Researcher: Which surface of the target does this binder cover?

Modeller: Mainly a stretch of beta sheet, rich in small and hydrophobic residues, on holo-[acyl-carrier-protein] synthase from Planctomycetota. The 86-residue minibinder lays its own strands across it, and its tail reaches neighbouring helices. All structures and binding outcomes here are computed predictions, not measurements.

Researcher: The target sequence is MSEIIGVGAEITECLRVARMIDRYGEQFVDRVFTKEEVRFCRDRKFPSRHFAAHWAAKQAVLRALGLSWGRGINWRDMEIRSNGSGGWTVALRGAVRDHVEQIGATRILVAMAHCRTYATGYATALGARSNDD

The starting binder is MIFELFEKAFKDASSPSVSYSDEDGKSKVRIYLSEDGLFILVVVKYGDNIYFALAQRKDKKEKEFDVYVYDENGKELRKVTVKLSQ

The predicted pose of the binder on its target:
């Protein structure tokens, strides 16, 4: 039986993320996104909207795990991957992965969406155990 | 009801498409974002379980908002407050 361990969401303006990319270029992009995420976003018709959605999704995952960006927690330790069928998965490493194991989360579900102006991400962390213990 | 709201949200041509999250084929997540950015509807399916998450912001300047999670019968399972980044 699955239990909801945490929930996270984020909304951002697509233009805010586009402005970060314009102002900081590869310094921002390479800090936040993996090479595969950059490749995916740049292959889309509206790259900045997809960058914004991926950014929001990473925020949502972090919040669902009860974490904050900071010491030992890097944006690139989280990779949002397309499954080729319109779905998304998240791969974790480093301190974020260690934390997932520590809290007993067995699955992280992630979704993202955007319109012309806004992008959003949502995440649910699921575990198999009750909090009674 | 929640199902009617969800069906309406996914029929809107201007709404973002549904996203799925599942490496092993057992789970699906669908999300709708309103064009004004004030409303998010999520349906989560995992095995035989269905959950709904709803988030609504008062306006575009709101720095935090509540996310409500419901079971398939509309019973509130969880409420979390999200503070927007920077």
């Amino acid at each position: 039986m699955s239990e909801i361990i945490g929930v996270g969401a984020e909304i951002t303006e697509c233009l805010r993320v586009a402005r970060m990319i314009d102002r900081y270029g590869e310094q921002f992009v390479d800090r936040v996104f993996t090479k595969e995420e950059v490749r995916f976003c740049r292959d889309r018709k509206f790259p900045s909207r997809h960058f914004a959605a991926h950014w929001a999704a990473k925020q949502a995952v972090l919040r669902a795990l009860g974490l904050s960006w900071g010491r030992g927690i890097n944006w690139r330790d989280m990779e949002i991957r397309s499954n080729g069928s319109g779905g998304w998965t998240v791969a974790l490493r480093g301190a974020v992965r260690d934390h997932v194991e520590q809290i007993g989360a067995t699955r992280i579900l992630v979704a993202m969406a955007h319109c012309r102006t806004y992008a959003t991400g949502y995440a649910t962390a699921l575990g198999a155990r009750s909090n009674d213990d | 009801m929640i199902f009617e709201l969800f069906e309406k949200a996914f029929k809107d041509a201007s709404s973002p498409s549904v996203s799925y999250s599942d490496e092993d084929g057992k789970s699906k997540v669908r999300i709708y974002l309103s064009e004004d950015g004030l409303f998010i509807l999520v349906v989560v399916k995992y095995g035989d379980n269905i959950y709904f998450a709803l988030a609504q912001r008062k306006d575009k300047k709101e720095k935090e908002f509540d996310v409500y999670v419901y079971d398939e019968n509309g019973k509130e399972l969880r409420k979390v407050t999200v503070k927007l980044s920077q």

What does mutating the binder with p.Glu23Val + p.Val44Thr + p.Arg78Lys do?

Modeller: It is predicted to improve binding, and this variant becomes the current lead. Val23 rests on target Thr89 as glutamate did, but without a charge. Lys78 stays against target Ile4, though arginine's hydrogen bonds to the backbone there disappear. No single mutation can be credited.

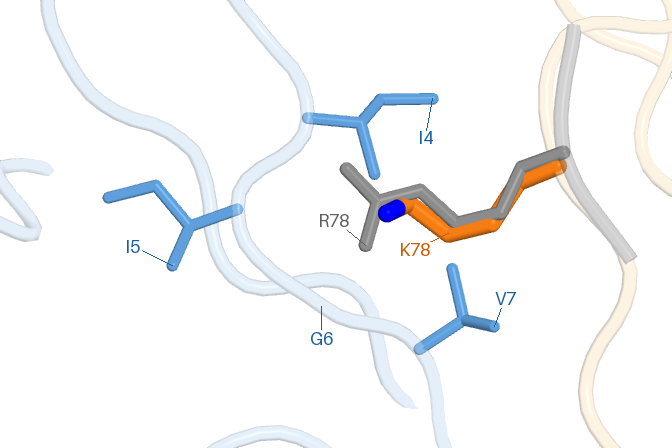
Binder p.Arg78Lys, with the old side chain gray, the new one orange, and target residues Ile4 to Val7 blue. Each close-up shows one of several predicted models, with close polar atoms joined by dashes; the description keeps to bonds found in a majority of the models.

Researcher: And p.Tyr20Leu + p.Ile40Ser + p.Gln86Lys?

Modeller: These are predicted to weaken binding. Ile40 leans on target Ile11 and Thr120, whereas the small, polar serine finds no lasting partner, possibly leaving a gap. Leu20 still bonds to a target loop through its backbone, and Lys86 keeps the backbone bond to target Arg16.

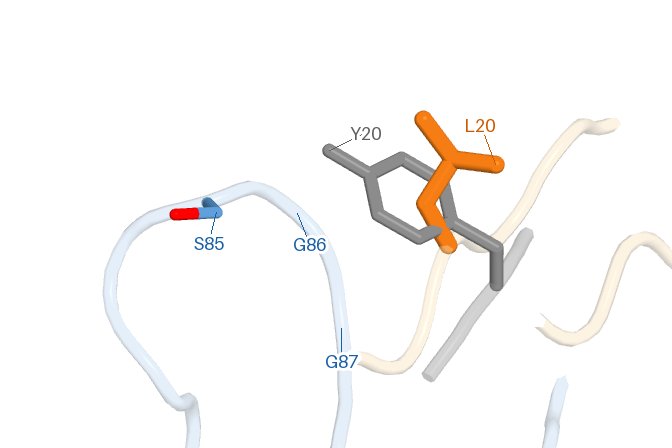
Binder p.Tyr20Leu beside target Ser85, Gly86 and Gly87.

Researcher: What about p.Tyr46Leu + p.Ala53Pro + p.Phe65Val?

Modeller: Binding is predicted to weaken sharply. Leu46 lacks tyrosine's reach to target Ser2 and Arg107, and Val65 loses phenylalanine's contact with target Ile11. Pro53 still meets target Tyr122, but proline has no amide hydrogen and may disturb the binder's strand pairing.

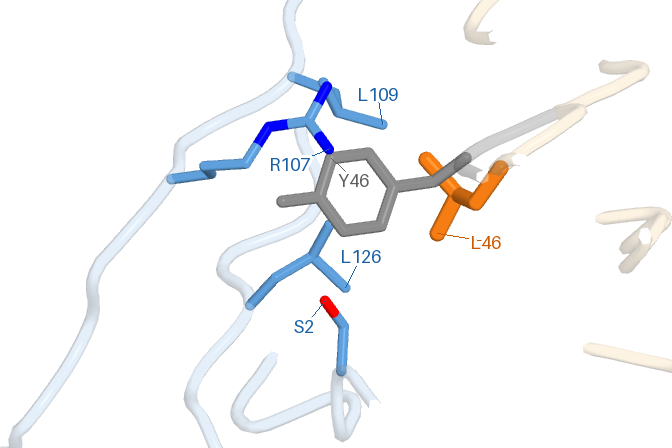
Binder p.Tyr46Leu with target Ser2, Arg107, Leu109 and Leu126.

Researcher: How does p.Asp22Asn + p.Ile31Glu + p.Leu84Pro fare?

Modeller: It is predicted to impair binding. Ile31 lies on target Ala111, Met112 and Thr120; glutamate offers only a hydrogen bond to that threonine, probably poor compensation for burying a charge. Pro84 also gives up leucine's contact with target Ile11.

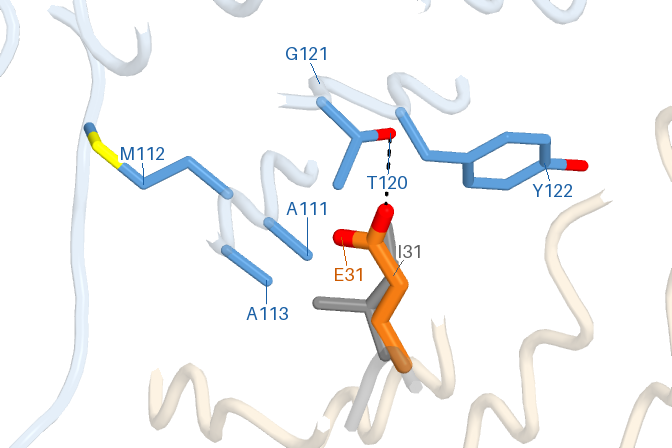
Binder p.Ile31Glu among target Ala111, Met112 and Thr120.

Researcher: And p.Pro16Ala + p.Tyr20Leu + p.Glu35Lys?

Modeller: The set is predicted to weaken binding. Tyr20 nestles against target Gly86 and Gly87, while leucine here only grazes that loop. Binder positions 16 and 35 had little contact to lose, so suspicion falls on Leu20, although it is never tested alone.

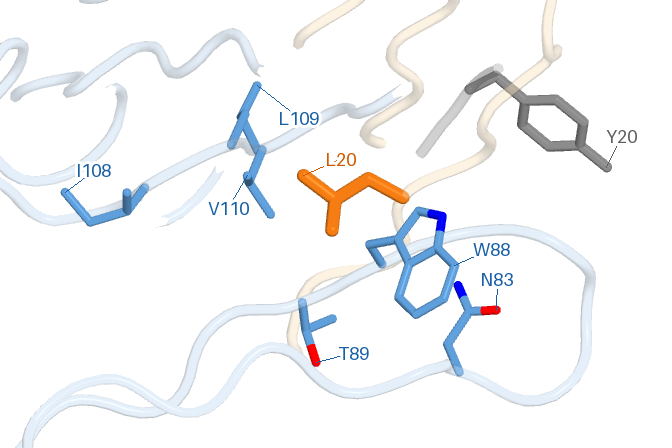
Binder p.Tyr20Leu near target Asn83, Trp88 and Thr89, with the old binder overlaid on the new pose.

Researcher: What about p.Tyr51Leu + p.Val67Ile + p.Lys78Val?

Modeller: They are predicted to strengthen binding, and all three join the current lead. Val67 hardly reached the target, but the longer isoleucine settles onto target Val7, Gly8 and Ala9, plausibly filling space over these small residues. Leu51 and Val78 maintain contact with target Ile4, now through wholly nonpolar side chains, and may contribute too.

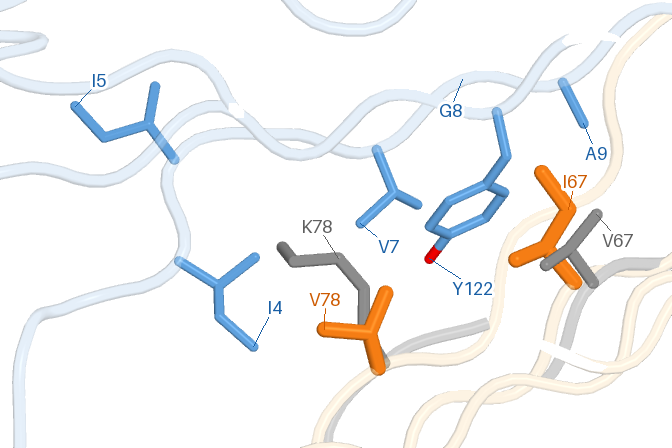
Binder p.Val67Ile + p.Lys78Val with target Ile4, Val7, Gly8 and Ala9.

Researcher: What comes of p.Asp22Lys + p.Ser27Thr + p.Asn49Glu?

Modeller: This is predicted to impair binding severely. The binder adopts a different pose, losing the hydrogen bonds from Asp22's backbone to target Asn83 and from Ser27 to target Arg107, along with Asn49's contact with target Met1. None of the replacements engages steadily.

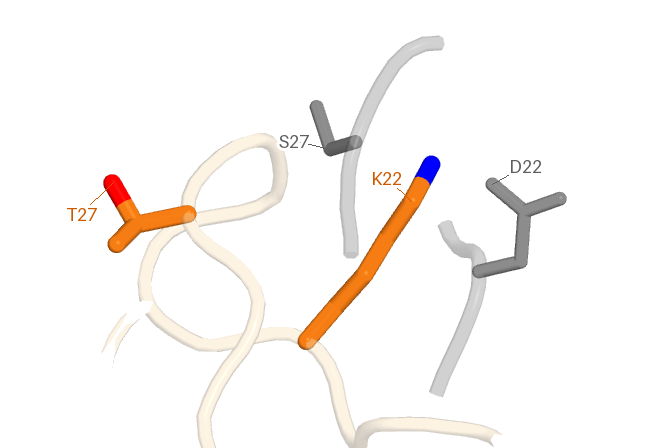
Binder p.Asp22Lys + p.Ser27Thr, with the old binder overlaid on the new pose and no target residue close enough to draw.

Researcher: And p.Ser21Asn + p.Asp22Lys + p.Asn49Glu?

Modeller: Again, binding is predicted to weaken greatly. Asn21 preserves serine's hydrogen bonds to the backbone of target Trp88 and Val110, and Glu49 still meets target Met1, but Lys22 drops the bond to target Asn83. The charge changes shared with the previous variant are plausible causes.

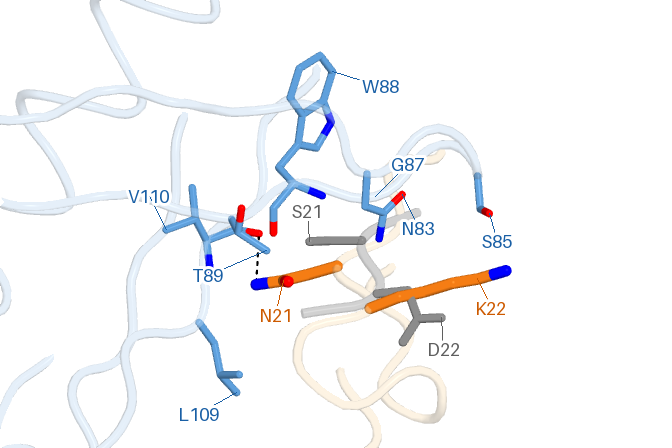
Binder p.Ser21Asn + p.Asp22Lys near target Asn83, Trp88 and Val110.

Researcher: How about p.Ser21Asn + p.Leu33Phe + p.Val69Ile?

Modeller: That is predicted to impair binding heavily. Leu33 fits among target Ile11, Ala113, His114 and Tyr118 to Thr120. Phenylalanine, perhaps too bulky, loses target Ile11, Tyr118 and Ala119. The pose shifts, and Asn21 bonds to target Asn83 in place of serine's partners.

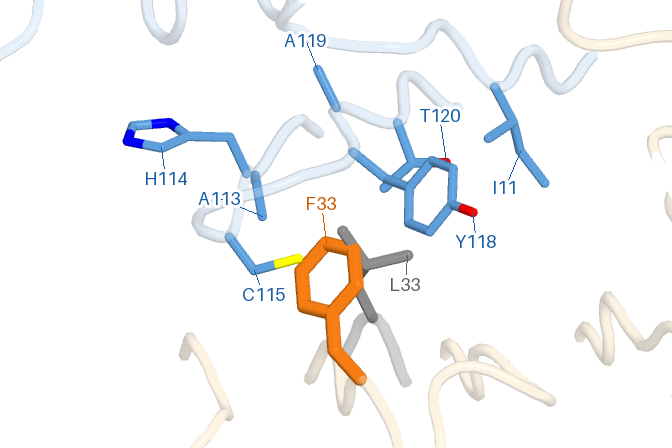
Binder p.Leu33Phe among target Ile11, Ala113, His114 and Tyr118.

Researcher: And p.Ser17Ala + p.Ser21Asn + p.Ile40Val?

Modeller: Predicted binding is essentially unchanged, so the current lead stays. Ser21's bonds to target Trp88 and Val110 vanish, suggesting they are dispensable and that Asn21 alone does not explain the earlier losses. Val40 retains isoleucine's contact with target Thr120.

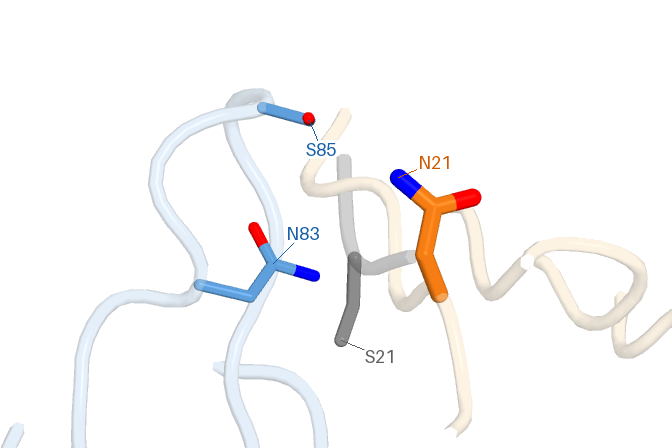
Binder p.Ser21Asn near target Asn83 and Ser85, with the old binder overlaid on the new pose.

Researcher: What does p.Val29Ala + p.Asp36Ala + p.Gly37Asn do?

Modeller: It is predicted to weaken binding substantially. Val29 covers target Ala111, which alanine scarcely reaches. Binder positions 36 and 37 only brushed the target, though replacing glycine might strain their loop. These modest contact changes do not fully explain so large a drop.

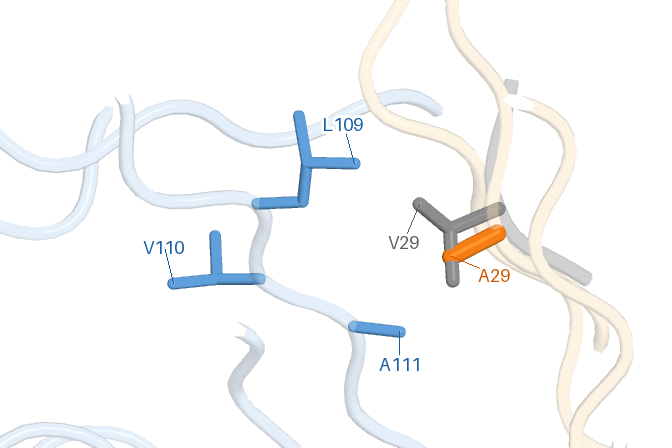
Binder p.Val29Ala opposite target Leu109, Val110 and Ala111.

Researcher: And p.Arg57Pro + p.Val80Leu + p.Gln86His?

Modeller: Together they are predicted to impair binding greatly. Their contacts offer no clear reason: Arg57 was marginal, Leu80 sits more fully on target Val7, and His86 keeps the backbone bond to target Arg16. Proline might distort the binder's loop.

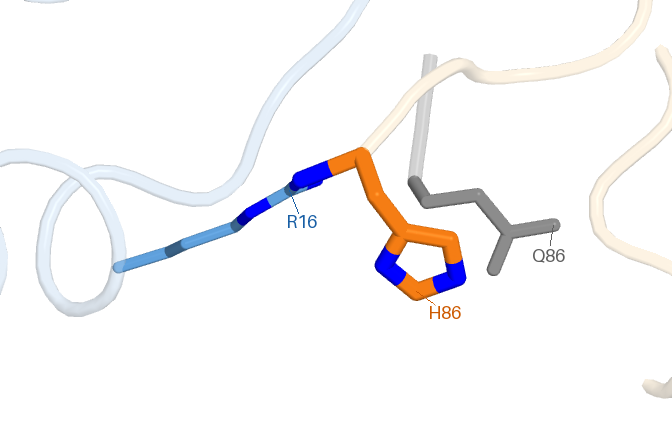
Binder p.Gln86His beside target Arg16.

Researcher: What about p.Asp24Pro + p.Ile40Phe + p.Arg57His?

Modeller: Binding is predicted to weaken steeply. Proline removes Asp24's salt bridge with target Arg107. Phe40 adds target Ala9 to isoleucine's partners, but binder Phe65 loses that same alanine, suggesting that the new ring crowds it.

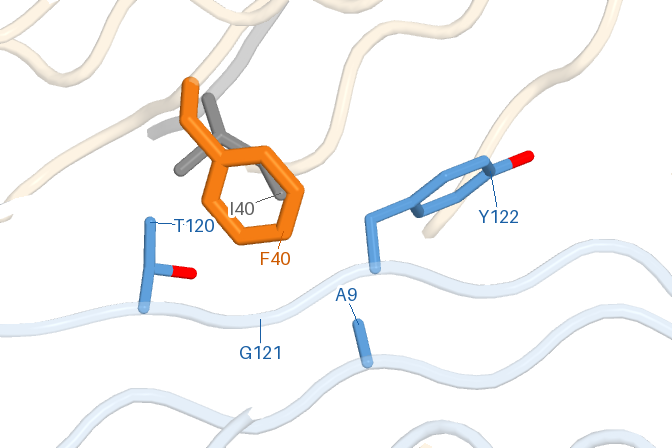
Binder p.Ile40Phe with target Ala9, Thr120 and Tyr122.

Researcher: How does p.Leu33Ile + p.Val42Ile + p.Leu84Lys fare?

Modeller: This variant is predicted to impair binding. Ile33, branching nearer the backbone, misses target His114, Tyr118 and Ala119, while Ile42 stays on target Tyr122. Lys84 abandons leucine's place on target Glu10 and Ile11, and neighbouring tail residues lose hydrogen bonds.

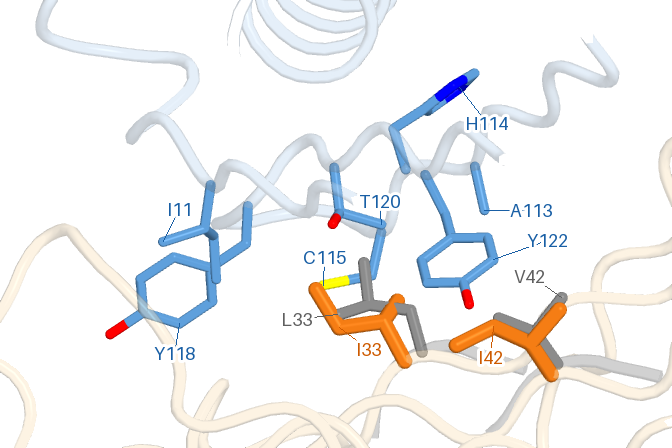
Binder p.Leu33Ile + p.Val42Ile with target Ile11, Ala113, Thr120 and Tyr122.

Researcher: And p.Ser21Asp + p.Leu33Val + p.Tyr46Lys?

Modeller: They are predicted to weaken binding severely. The shorter Val33 reaches only target His114 and Thr120, and Asp21 lacks serine's hydrogen bonds. Lys46 exchanges tyrosine's packing for a positive charge near target Arg107, which probably repels it.

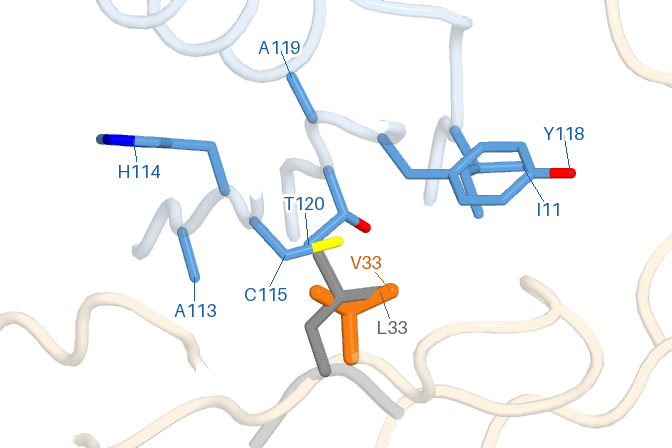
Binder p.Leu33Val among target Ile11, His114, Tyr118 and Thr120.

Researcher: What comes of p.Asp22Glu + p.Ile31Arg + p.Phe65Asp?

Modeller: It is predicted to impair binding drastically. No reliable arrangement of the complex emerges, so the new contacts are unknown. Ile31 covered target Ala111, and Phe65 covered target Ala9 and Ile11, nonpolar sites unlikely to welcome charges.

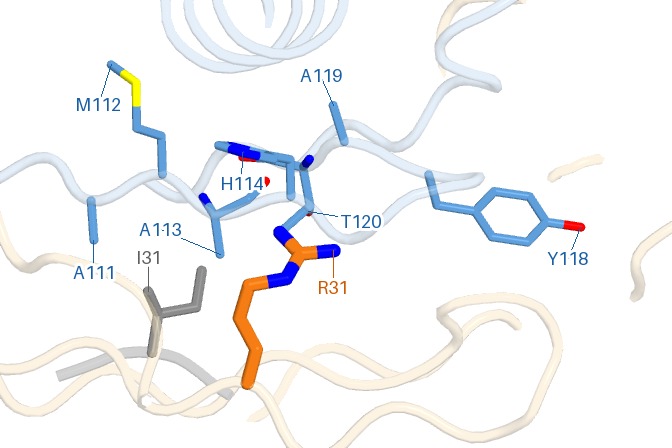
Binder p.Ile31Arg near target Ala111, Met112 and Thr120, with the variant overlaid on the earlier pose.

Researcher: And p.Asp24Lys + p.Leu33Lys + p.Leu84Ile?

Modeller: Binding is predicted to weaken greatly, and the binder cannot be placed with confidence. Judging from the old contacts, Lys24 would face target Arg107 with a like charge, and Lys33 would bury a charge in leucine's largely hydrophobic pocket.

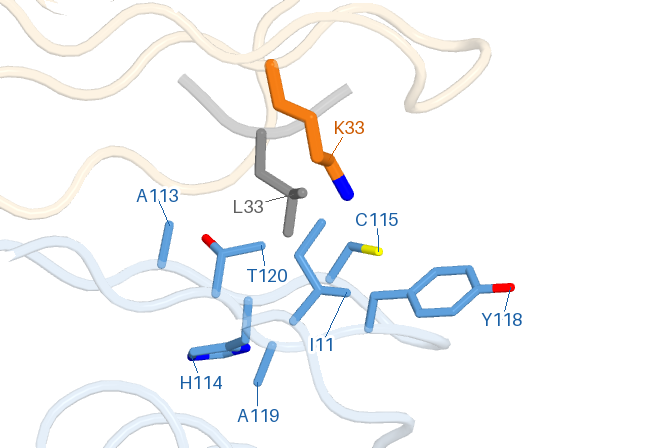
Binder p.Leu33Lys with target Ile11, Ala113, Tyr118 and Thr120.

Researcher: Which design is best overall?

Modeller: The predictions favor the one carrying p.Glu23Val + p.Val44Thr + p.Tyr51Leu + p.Val67Ile + p.Arg78Val relative to the start, and its modelled interface is confident.

Its sequence is MIFELFEKAFKDASSPSVSYSDVDGKSKVRIYLSEDGLFILVVTKYGDNILFALAQRKDKKEKEFDIYVYDENGKELVKVTVKLSQ

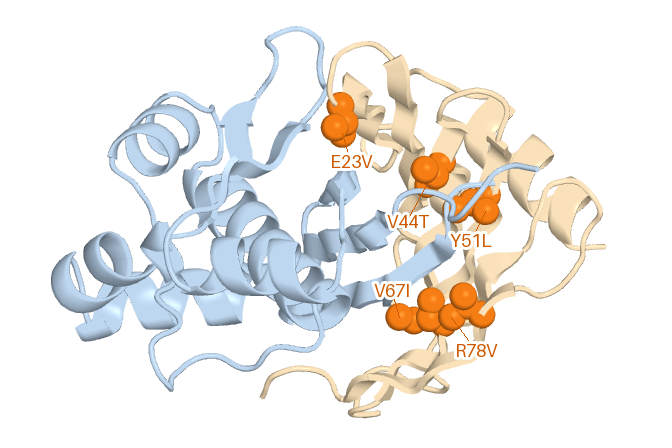
The final complex, with the target pale blue, the binder pale orange, and side chains that differ from the start as orange spheres.

Researcher: What does this target want from a binder?

Modeller: Because mutations come in groups, each position's preference is an inference. The predictions favor closely fitted hydrophobic side chains across the sheet. At the centre, that means binder Leu33 between target Ile11 and Tyr118, Val29 and Ile31 over target Ala111, and isoleucine or valine at binder position 40. Alongside, they favor binder Phe65 and Ile67 over target Val7 to Ile11, and nonpolar Leu51 and Val78 around target Ile4.

At the rim, they favor binder Asp24 opposite target Arg107, tyrosines at binder positions 20 and 46, and binder Leu84 seating the tail. They disfavor charges in the hydrophobic centre, lysine near target Arg107, binder Lys22 paired with Glu49, new prolines, and any of the tested changes in size or branching at binder position 33.